The target was an SRPBCC family protein from Actinomycetes. Its site combined a helical stretch, partly nonpolar and partly basic, with neighboring loops and strands.

Target sequence: MAETDIAYCVTRMGQAAVDWRTLVVAGSGTCPASAAELWAVWCDLERWPAWSPIHRSVAVVDASSLSVGGSFEQELGLGFPVGVQHERATFDEFEPNVRASWSGNKNGVRSCHVWRFEPMPGGGTRVHNVEVFVGTTIGLVKPLVGKRWNRLFQGSVDGLIAAAAAAAEVGPHER

Starting binder sequence: SMTIAEQIAYAIKEFPAVVLEANAKDDADDDDSDDLAAAIYFSLLTDKQKKVLFNFIDWFRNN

Computed backbone of the complex, before any changes:
């Protein structure tokens, strides 16, 4: 499952193969919420800091940000040695209730980030949050950041699932 | 005194093996501490490799 998202990113970045300069970070989890319930929380981009341990802020650039080619600004706290990063992201994919992805190229580091919401046969949803980074600096710092960035990406999945559960109890609460 | 291009060439040549070794040692350890991961990595680097690593970190943070 995460392998398909990794393969998508590798192809998208024009990377022939994974090598020492590649860092894959991933989180996943299951929950009883539907893909639509998760998406409703997820697509409110400016609220990501409320549940994502990585995000300090998100700003929607224009009214069409929620579409392929739409852009948003994000401020990411990634810790030593990378610190706080500012990134304008532009959606490569934006399929409501299913997936969204975007790519970046900053300071010699290319990245590809995928969120995917996979309905399970028995009900509920499996959430995937995968990012692939490629670059010399990434290769050099990978031993310093890899475990922490995986924890942050897992924390983002866990945070979204909790936020969706909380929204279901309050938002359309009628019974 | 190395240029950025010379440091890139050095990194490509001299880091792949030690990065793989650091990741393997860290993955084999049950401790999930960032301090331990850093200690393992730095213990495997020569003084020159440390200088190059920190030059890249400084470059990335300043660009």
């Amino acid at each position: 499952m995460a392998e398909t998202d990794i393969a998508y990113c590798v192809t998208r970045m024009g990377q022939a193969a994974v090598d020492w300069r590649t860092l894959v970070v991933a989180g996943s989890g299951t929950c009883p919420a539907s893909a639509a319930e998760l998406w409703a929380v997820w697509c409110d981009l400016e609220r990501w800091p409320a549940w994502s341990p990585i995000h300090r802020s998100v700003a929607v650039v224009d009214a069409s940000s929620l579409s392929v080619g739409g852009s948003f600004e994000q401020e990411l706290g990634l810790g030593f040695p990378v610190g706080v990063q500012h990134e304008r992201a532009t959606f490569d994919e934006f399929e409501p209730n299913v997936r969204a992805s975007w790519s970046g190229n900053k300071n010699g580091v290319r990245s590809c980030h995928v969120w995917r919401f996979e309905p399970m046969p028995g009900g509920g949803t499996r959430v995937h949050n995968v990012e692939v980074f490629v670059g010399t600096t990434i290769g050099l710092v990978k031993p310093l950041v890899g475990k922490r960035w995986n924890r942050l990406f897992q924390g983002s999945v866990d945070g979204l699932i909790a936020a969706a559960a909380a929204a279901a109890e309050v938002g359309p609460h009628e019974r | 005194s190395m240029t950025i291009a010379e440091q890139i060439a050095y990194a490509i040549k001299e880091f792949p093996a030690v990065v793989l070794e650091a990741n393997a040692k860290d993955d084999a350890d049950d401790d999930d501490s960032d301090d331990l991961a850093a200690a393992i990595y730095f213990s495997l680097l020569t003084d020159k490799q440390k200088k190059v690593l920190f030059n890249f970190i400084d470059w990335f943070r300043n660009n």

The helical stretch ran from Thr136 past Leu140, Pro143 and Leu144 to Lys147, Arg148 and Arg151, while loops supplied Trp20, Phe80 and Asn107. The binder was a three-helix miniprotein of 63 residues. Below, Trp20, Arg21 and all residues numbered above 63 are the target's, and the rest are the binder's. Each candidate was made from the running best and compared with it. All structures and changes in binding were computed, and none was checked by experiment.

## Candidate 1: positions 8 and 12

Phenylalanine in place of Ile8 and glutamate in place of Ile12, both in the binder's first helix, were predicted to be helpful. Neither isoleucine had engaged the target much. Phe8 now lay against Thr136 and Thr137, and Glu12 hydrogen-bonded to Thr136. Threonine offers both a methyl group and a hydroxyl, which may explain why this mixed pair suited it. The candidate became the running best.

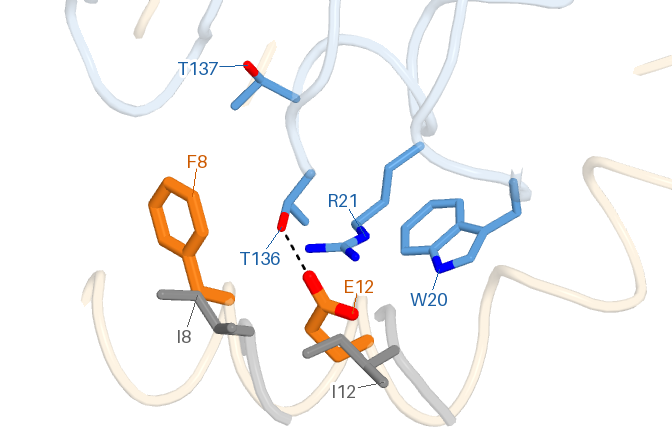
Phenylalanine in place of Ile8 and glutamate in place of Ile12 near Thr136 and Thr137, with old side chains gray, new ones orange and target residues blue. Dashes in these pictures mark polar contacts in a single prediction; the text goes by what most predictions agree on, which may be fewer bonds.

## Candidate 2: positions 11, 15, 16 and 23

Phenylalanine in place of Ala11 and Pro16, isoleucine in place of Phe15 and tyrosine in place of Asn23 were computed to be strongly unfavorable. Ala11, Phe15 and Pro16 had together covered Leu140 and Trp20. The altered binder could not be placed reliably, so crowding there remained a conjecture.

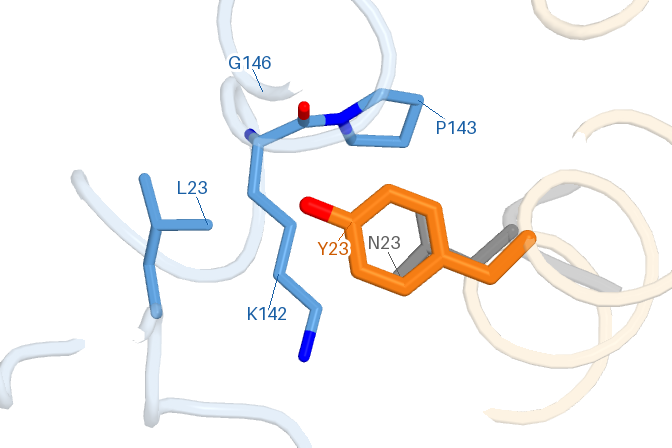
Tyrosine in place of Asn23, with the target's Lys142 and Pro143.

## Candidate 3: positions 11 and 16

With leucine in place of both Ala11 and Pro16, predicted affinity was much lower. The leucines still met Leu140 and Trp20, respectively, but Phe15 lost Trp20 and Leu53 lost Leu140. Added bulk at one or both positions may have held these other side chains away.

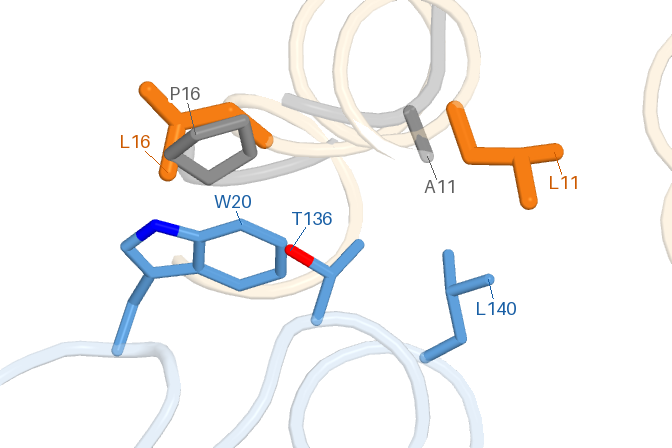
Leucine in place of Ala11 and Pro16, with the target's Trp20 and Leu140.

## Candidate 4: positions 15 and 26

With methionine in place of Phe15 and isoleucine in place of Asp26, the modelled interface improved. Met15 kept Leu140 but released Trp20. Farther along the first helix, Ile26 gave up a salt bridge to Lys147, retained the backbone hydrogen bond and reached Pro143, while Asp29 gained a backbone bond to Lys147. Covering the proline ring and the lysine's hydrocarbon stem plausibly outweighed the lost charge pair. Both swaps were carried forward.

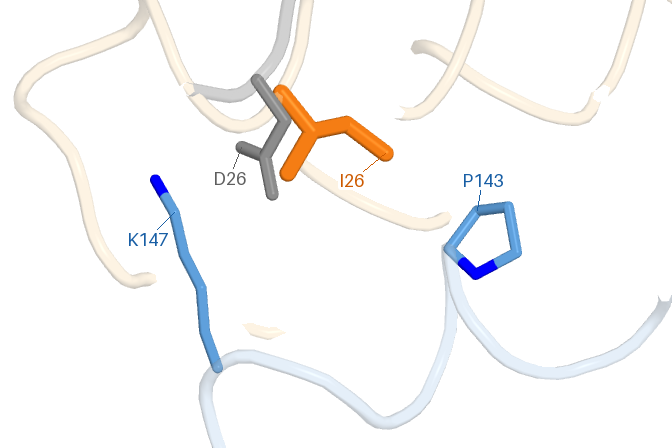
Isoleucine in place of Asp26, with the target's Pro143 and Lys147.

## Candidate 5: positions 22 and 59

Phenylalanine in place of Ala22 and asparagine in place of Trp59 were predicted to be very harmful. In the third helix, Asn59 did not maintain tryptophan's contacts with Asn107 and Thr137. Phe22 stayed on Pro143, but nearby Val19 and Leu20 lost the target's Trp20, suggesting that the larger ring displaced the first helix. Either swap could have been responsible.

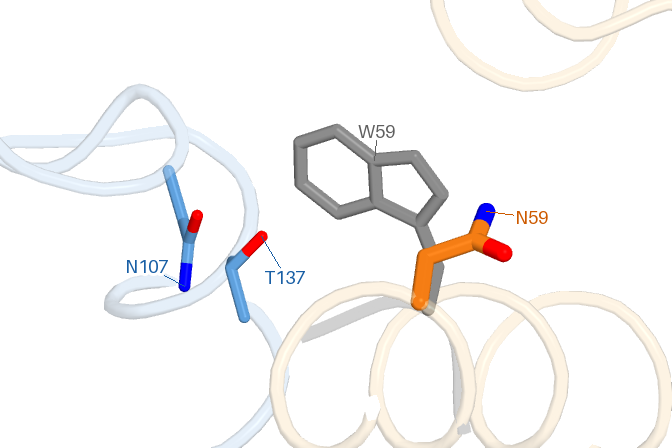
Asparagine in place of Trp59, with the target's Asn107 and Thr137.

## Candidate 6: positions 31 and 63

Tyrosine in place of both Asp31 and Asn63, two loop residues, was computed to be neutral, and the running best stood. Their backbone hydrogen bonds gave way to a glancing contact with Lys147 and packing against Asn107, respectively. Asp32 also lost its salt bridge to Lys147, suggesting that these polar links were dispensable or readily offset.

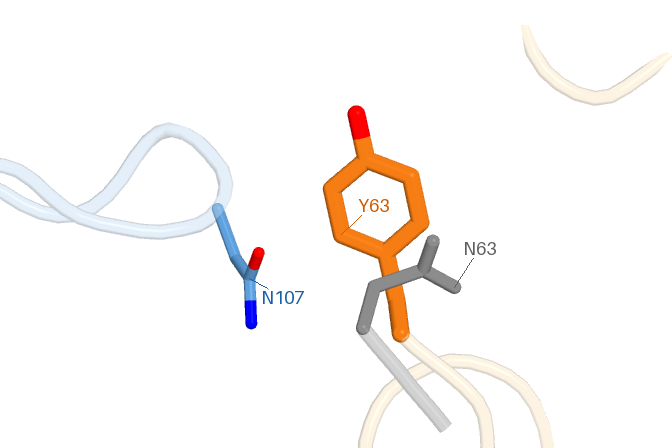
Tyrosine in place of Asn63, with the target's Asn107.

## Candidate 7: positions 8, 26, 42 and 61

This candidate carried leucine in place of Phe8, lysine in place of Ile26, methionine in place of Phe42 and glutamate in place of Arg61. The modelled interface deteriorated. Leu8 missed Thr137, Met42 only grazed Leu144, and position 61 stayed peripheral. Lys26 left Pro143 and Lys147 for Gly146 and the Lys142 backbone. Thinner packing at these spots, or a positive charge among target lysines, could account for the decline.

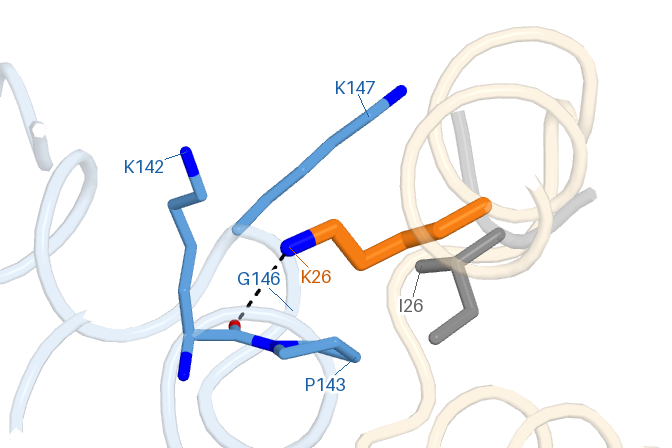
Lysine in place of Ile26, with the target's Lys142, Pro143, Gly146 and Lys147.

## Candidate 8: positions 22 and 23

Arginine in place of Ala22 and glutamate in place of Asn23 lowered predicted affinity. Arg22 still met Pro143, and Glu23 added Pro143 to the existing Lys142 contact. Asp32 lost its salt bridge to Lys147, but that had been tolerated before, so the contacts offered no clear explanation.

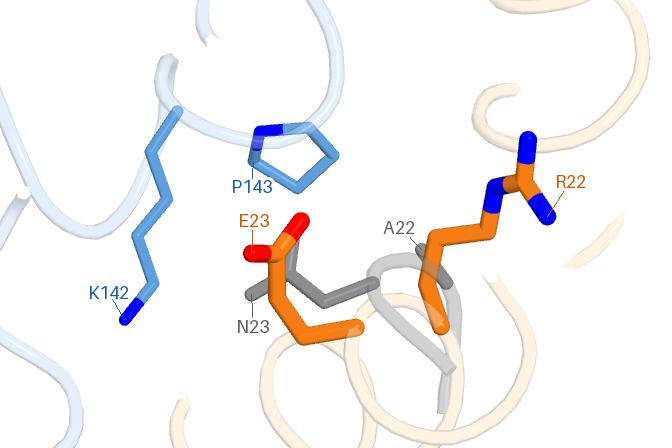
Arginine in place of Ala22 and glutamate in place of Asn23, with the target's Lys142 and Pro143.

## Candidate 9: positions 8, 20, 27 and 34

Methionine in place of Phe8 and Leu20, asparagine in place of Asp27 and phenylalanine in place of Asp34 were predicted to be harmless but were not kept. Met8 lost Thr137, while positions 20 and 27 retained their partners. In the second helix, Phe34 traded salt bridges with Arg148 and Arg151 for nonpolar contact with Phe80 and Leu144, possibly an even exchange.

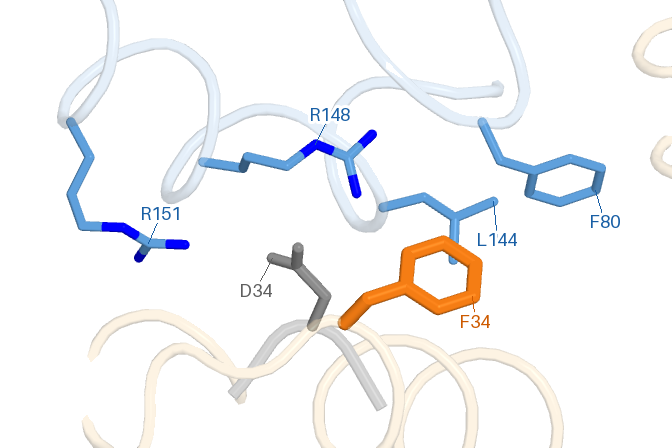
Phenylalanine in place of Asp34, with the target's Phe80, Leu144, Arg148 and Arg151.

## Candidate 10: positions 7, 29, 56 and 59

This candidate carried asparagine in place of Gln7, glutamate in place of Asp29, isoleucine in place of Phe56 and tyrosine in place of Trp59. Predicted affinity was higher, making it the running best. Position 7 remained free of the target, Glu29 and Ile56 kept their predecessors' partners, and Tyr59 lost Asn107 and Thr137. Elsewhere, Phe54 reached Phe80, Ile57 reached Val141, and Phe60 gained a backbone hydrogen bond to Asn107. Smaller side chains may have let the third helix settle better, though no swap was tested alone.

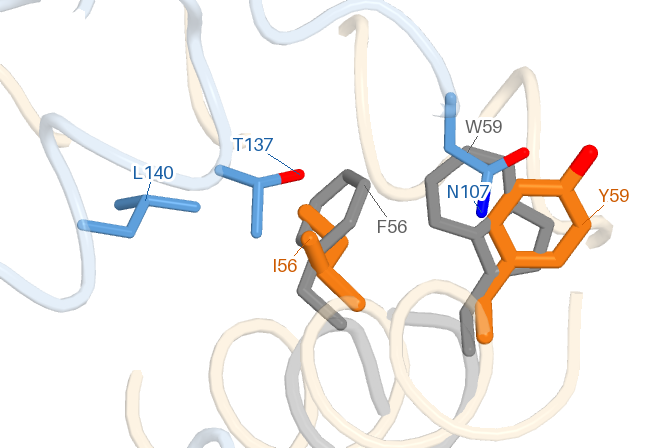
Isoleucine in place of Phe56 and tyrosine in place of Trp59, with the target's Asn107, Thr137 and Leu140.

## Candidate 11: positions 16, 32, 60 and 63

Alanine in place of Pro16, glycine in place of Asp32, tyrosine in place of Phe60 and glutamate in place of Asn63 left predicted affinity about level, and none was retained. Ala16 still met Trp20, Gly32 preserved the backbone bond to Arg151, and Tyr60 exchanged Gln85 for Lys106. Glu63 merely brushed Asn107, but most of the original roles appeared to be filled.

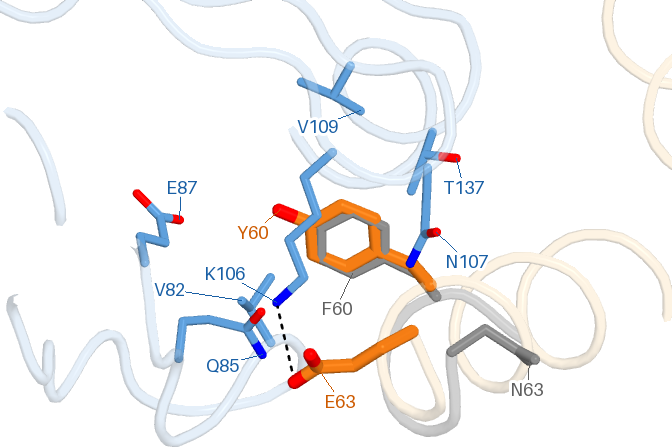
Tyrosine in place of Phe60 and glutamate in place of Asn63, with the target's Gln85, Lys106 and Asn107.

## Candidate 12: positions 19, 32, 38 and 60

With tyrosine in place of Val19, glutamine in place of Asp32, isoleucine in place of Ala38 and asparagine in place of Phe60, the modelled interface deteriorated sharply. Tyr19 left Leu140 for Gly139 and Lys142, while neighboring Leu20 and Asn23 lost their contacts. Gln32 behaved like aspartate, Ile38 reached Phe80 and Leu144, and Asn60 traded Gln85 and Val109 for hydrogen bonds to Asn107 and Thr137. Crowding at position 19 was one possible cause.

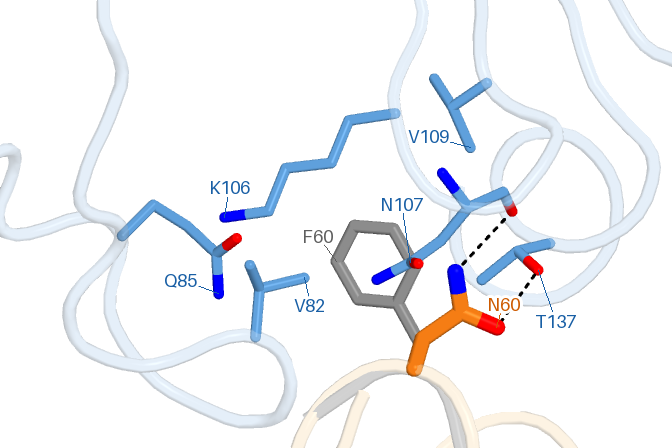
Asparagine in place of Phe60, with the target's Gln85, Asn107, Val109 and Thr137.

## Candidate 13: positions 23 and 29

Glutamate in place of Asn23 and aspartate in place of Glu29 were computed to be neutral, leaving the running best unchanged. Glu23 added a salt bridge to Lys142, Asp29 kept the backbone bond to Lys147, and Phe54 lost Phe80. Pairing charges means stripping water from them, which may have limited any gain.

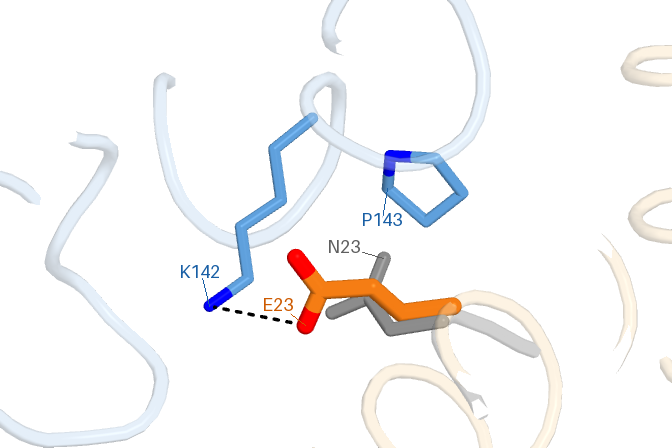
Glutamate in place of Asn23, with the target's Lys142 and Pro143.

## Candidate 14: positions 60 and 63

Serine in place of Phe60 and leucine in place of Asn63 were predicted to be harmless, though neither was adopted. Ser60 lost the ring's broad packing but kept the backbone bond to Asn107 and hydrogen-bonded to Thr137, while Leu63 rested against Asn107. In this pairing, at least, position 60 did not appear to need a ring.

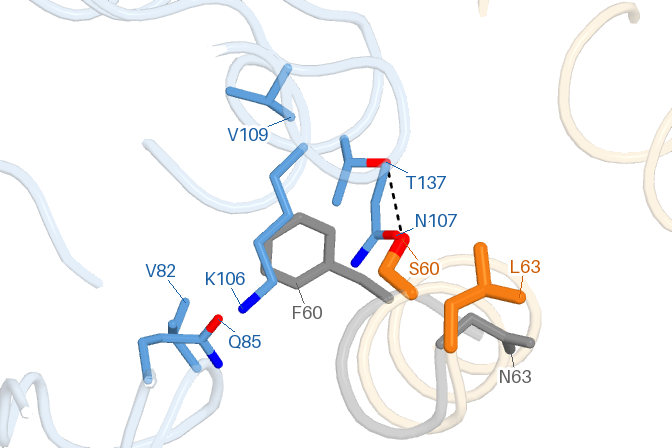
Serine in place of Phe60 and leucine in place of Asn63, with the target's Asn107, Val109 and Thr137.

## Candidate 15: positions 11 and 63

With valine in place of Ala11 and serine in place of Asn63, the modelled interface held steady, as did the running best. Val11 extended from Leu140 to Trp20 and Thr136, and Glu12 formed a salt bridge with the target's Arg21. Val19 lost Trp20, however, and Ser63 lacked the backbone bond to Asn107, perhaps cancelling those gains.

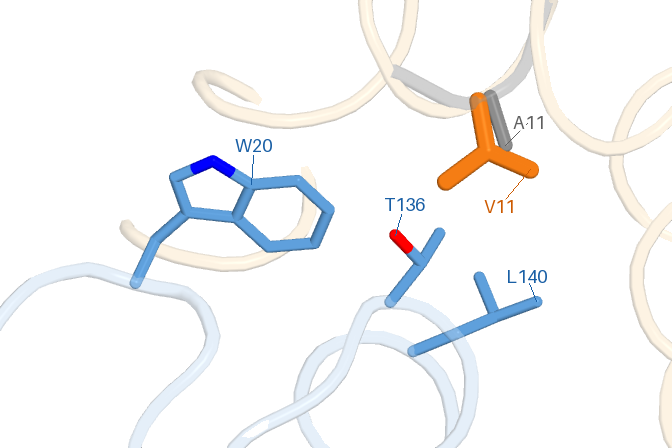
Valine in place of Ala11, with the target's Trp20, Thr136 and Leu140.

## Candidate 16: positions 29 and 42

Threonine in place of Glu29 and tyrosine in place of Phe42 made little difference to predicted affinity and were not carried forward. Thr29 still hydrogen-bonded to Lys147, and Tyr42 kept an aromatic ring against Leu144, so both seemed adequate substitutes.

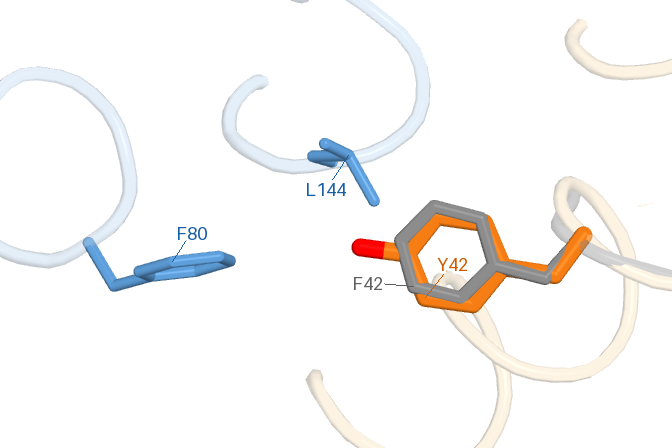
Tyrosine in place of Phe42, with the target's Phe80 and Leu144.

## Candidate 17: positions 8, 15, 38 and 56

Glutamine in place of Phe8, histidine in place of Met15, serine in place of Ala38 and valine in place of Ile56 were computed to be highly unfavorable. The old residues had faced Thr136, Thr137, Leu140 and, loosely, Leu144. No dependable arrangement of the new complex emerged. More polar or smaller side chains across all three helices may have eroded the binder's nonpolar face.

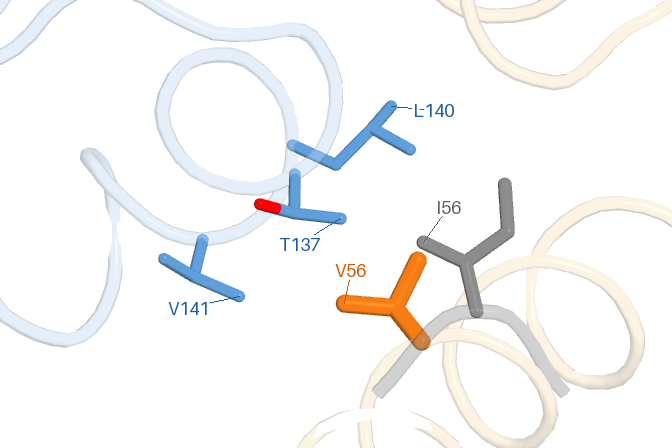
Valine in place of Ile56, with the target's Thr137, Leu140 and Val141.

## Candidate 18: positions 31 and 53

Serine in place of Asp31 and arginine in place of Leu53 were predicted to be harmless, without displacing the running best. Ser31 made a backbone bond to Lys147, and Arg53 replaced nonpolar contact with Leu140 by a hydrogen bond to its backbone. Tyr41 and Phe42 lost Leu144, but Tyr41 gained Leu140 and Tyr59 gained Asn107, suggesting a balanced rearrangement.

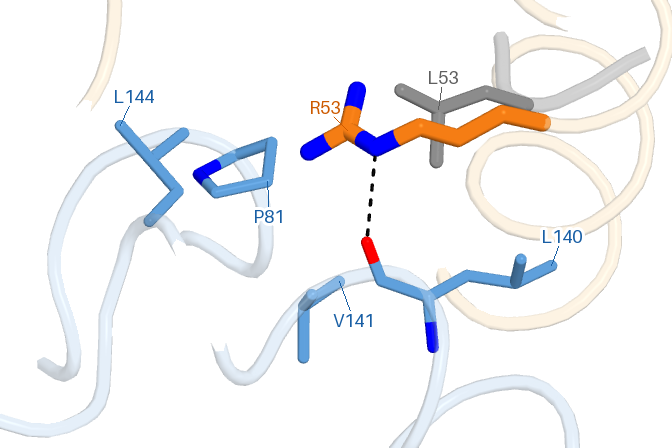
Arginine in place of Leu53, with the target's Pro81, Leu140 and Leu144.

## The resulting design

Candidate 10 was the overall best, with much higher predicted affinity than the start. It differed by Asn7, Phe8, Glu12, Met15, Ile26, Glu29, Ile56 and Tyr59.

Final binder sequence: SMTIAENFAYAEKEMPAVVLEANAKIDAEDDDSDDLAAAIYFSLLTDKQKKVLFNIIDYFRNN

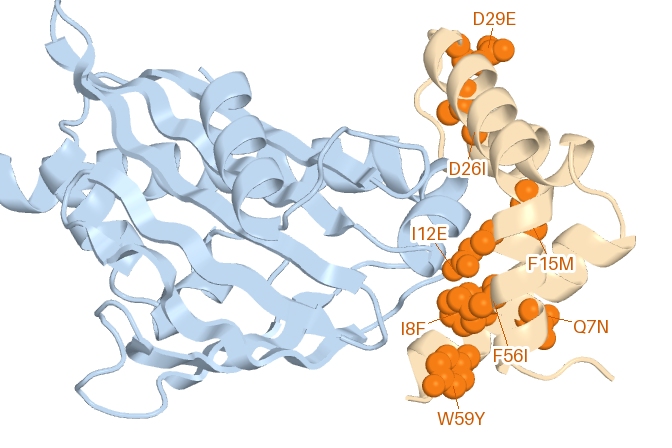
The whole final complex, with the target pale blue, the binder pale orange and side chains that differ from the start as orange spheres.

The predictions favored a nonpolar face over the target's Leu140, Pro143 and Leu144. Ala11, Met15, Val19, Leu53 and Ile56 surrounded Leu140, Ala22 and Ile26 covered Pro143, and aromatic residues at 41 and 42 met Leu144. At one edge, phenylalanine at 8 together with glutamate at 12 suited Thr136. At the other, the binder's loop made backbone hydrogen bonds to Lys147 and Arg151 and accepted varied side chains, while position 34 accommodated either aspartate or phenylalanine. The third helix did best in the combination that included isoleucine at 56 and tyrosine at 59, and positions 60 and 63 allowed some variety.

The predictions also favored small residues along the first helix: alanine or valine at 11, proline or alanine at 16, valine at 19 and alanine at 22. Because swaps always came in groups, the warnings were inferences, but they argued against greater bulk at those positions, lysine at 26, and making several nonpolar contact positions polar at once.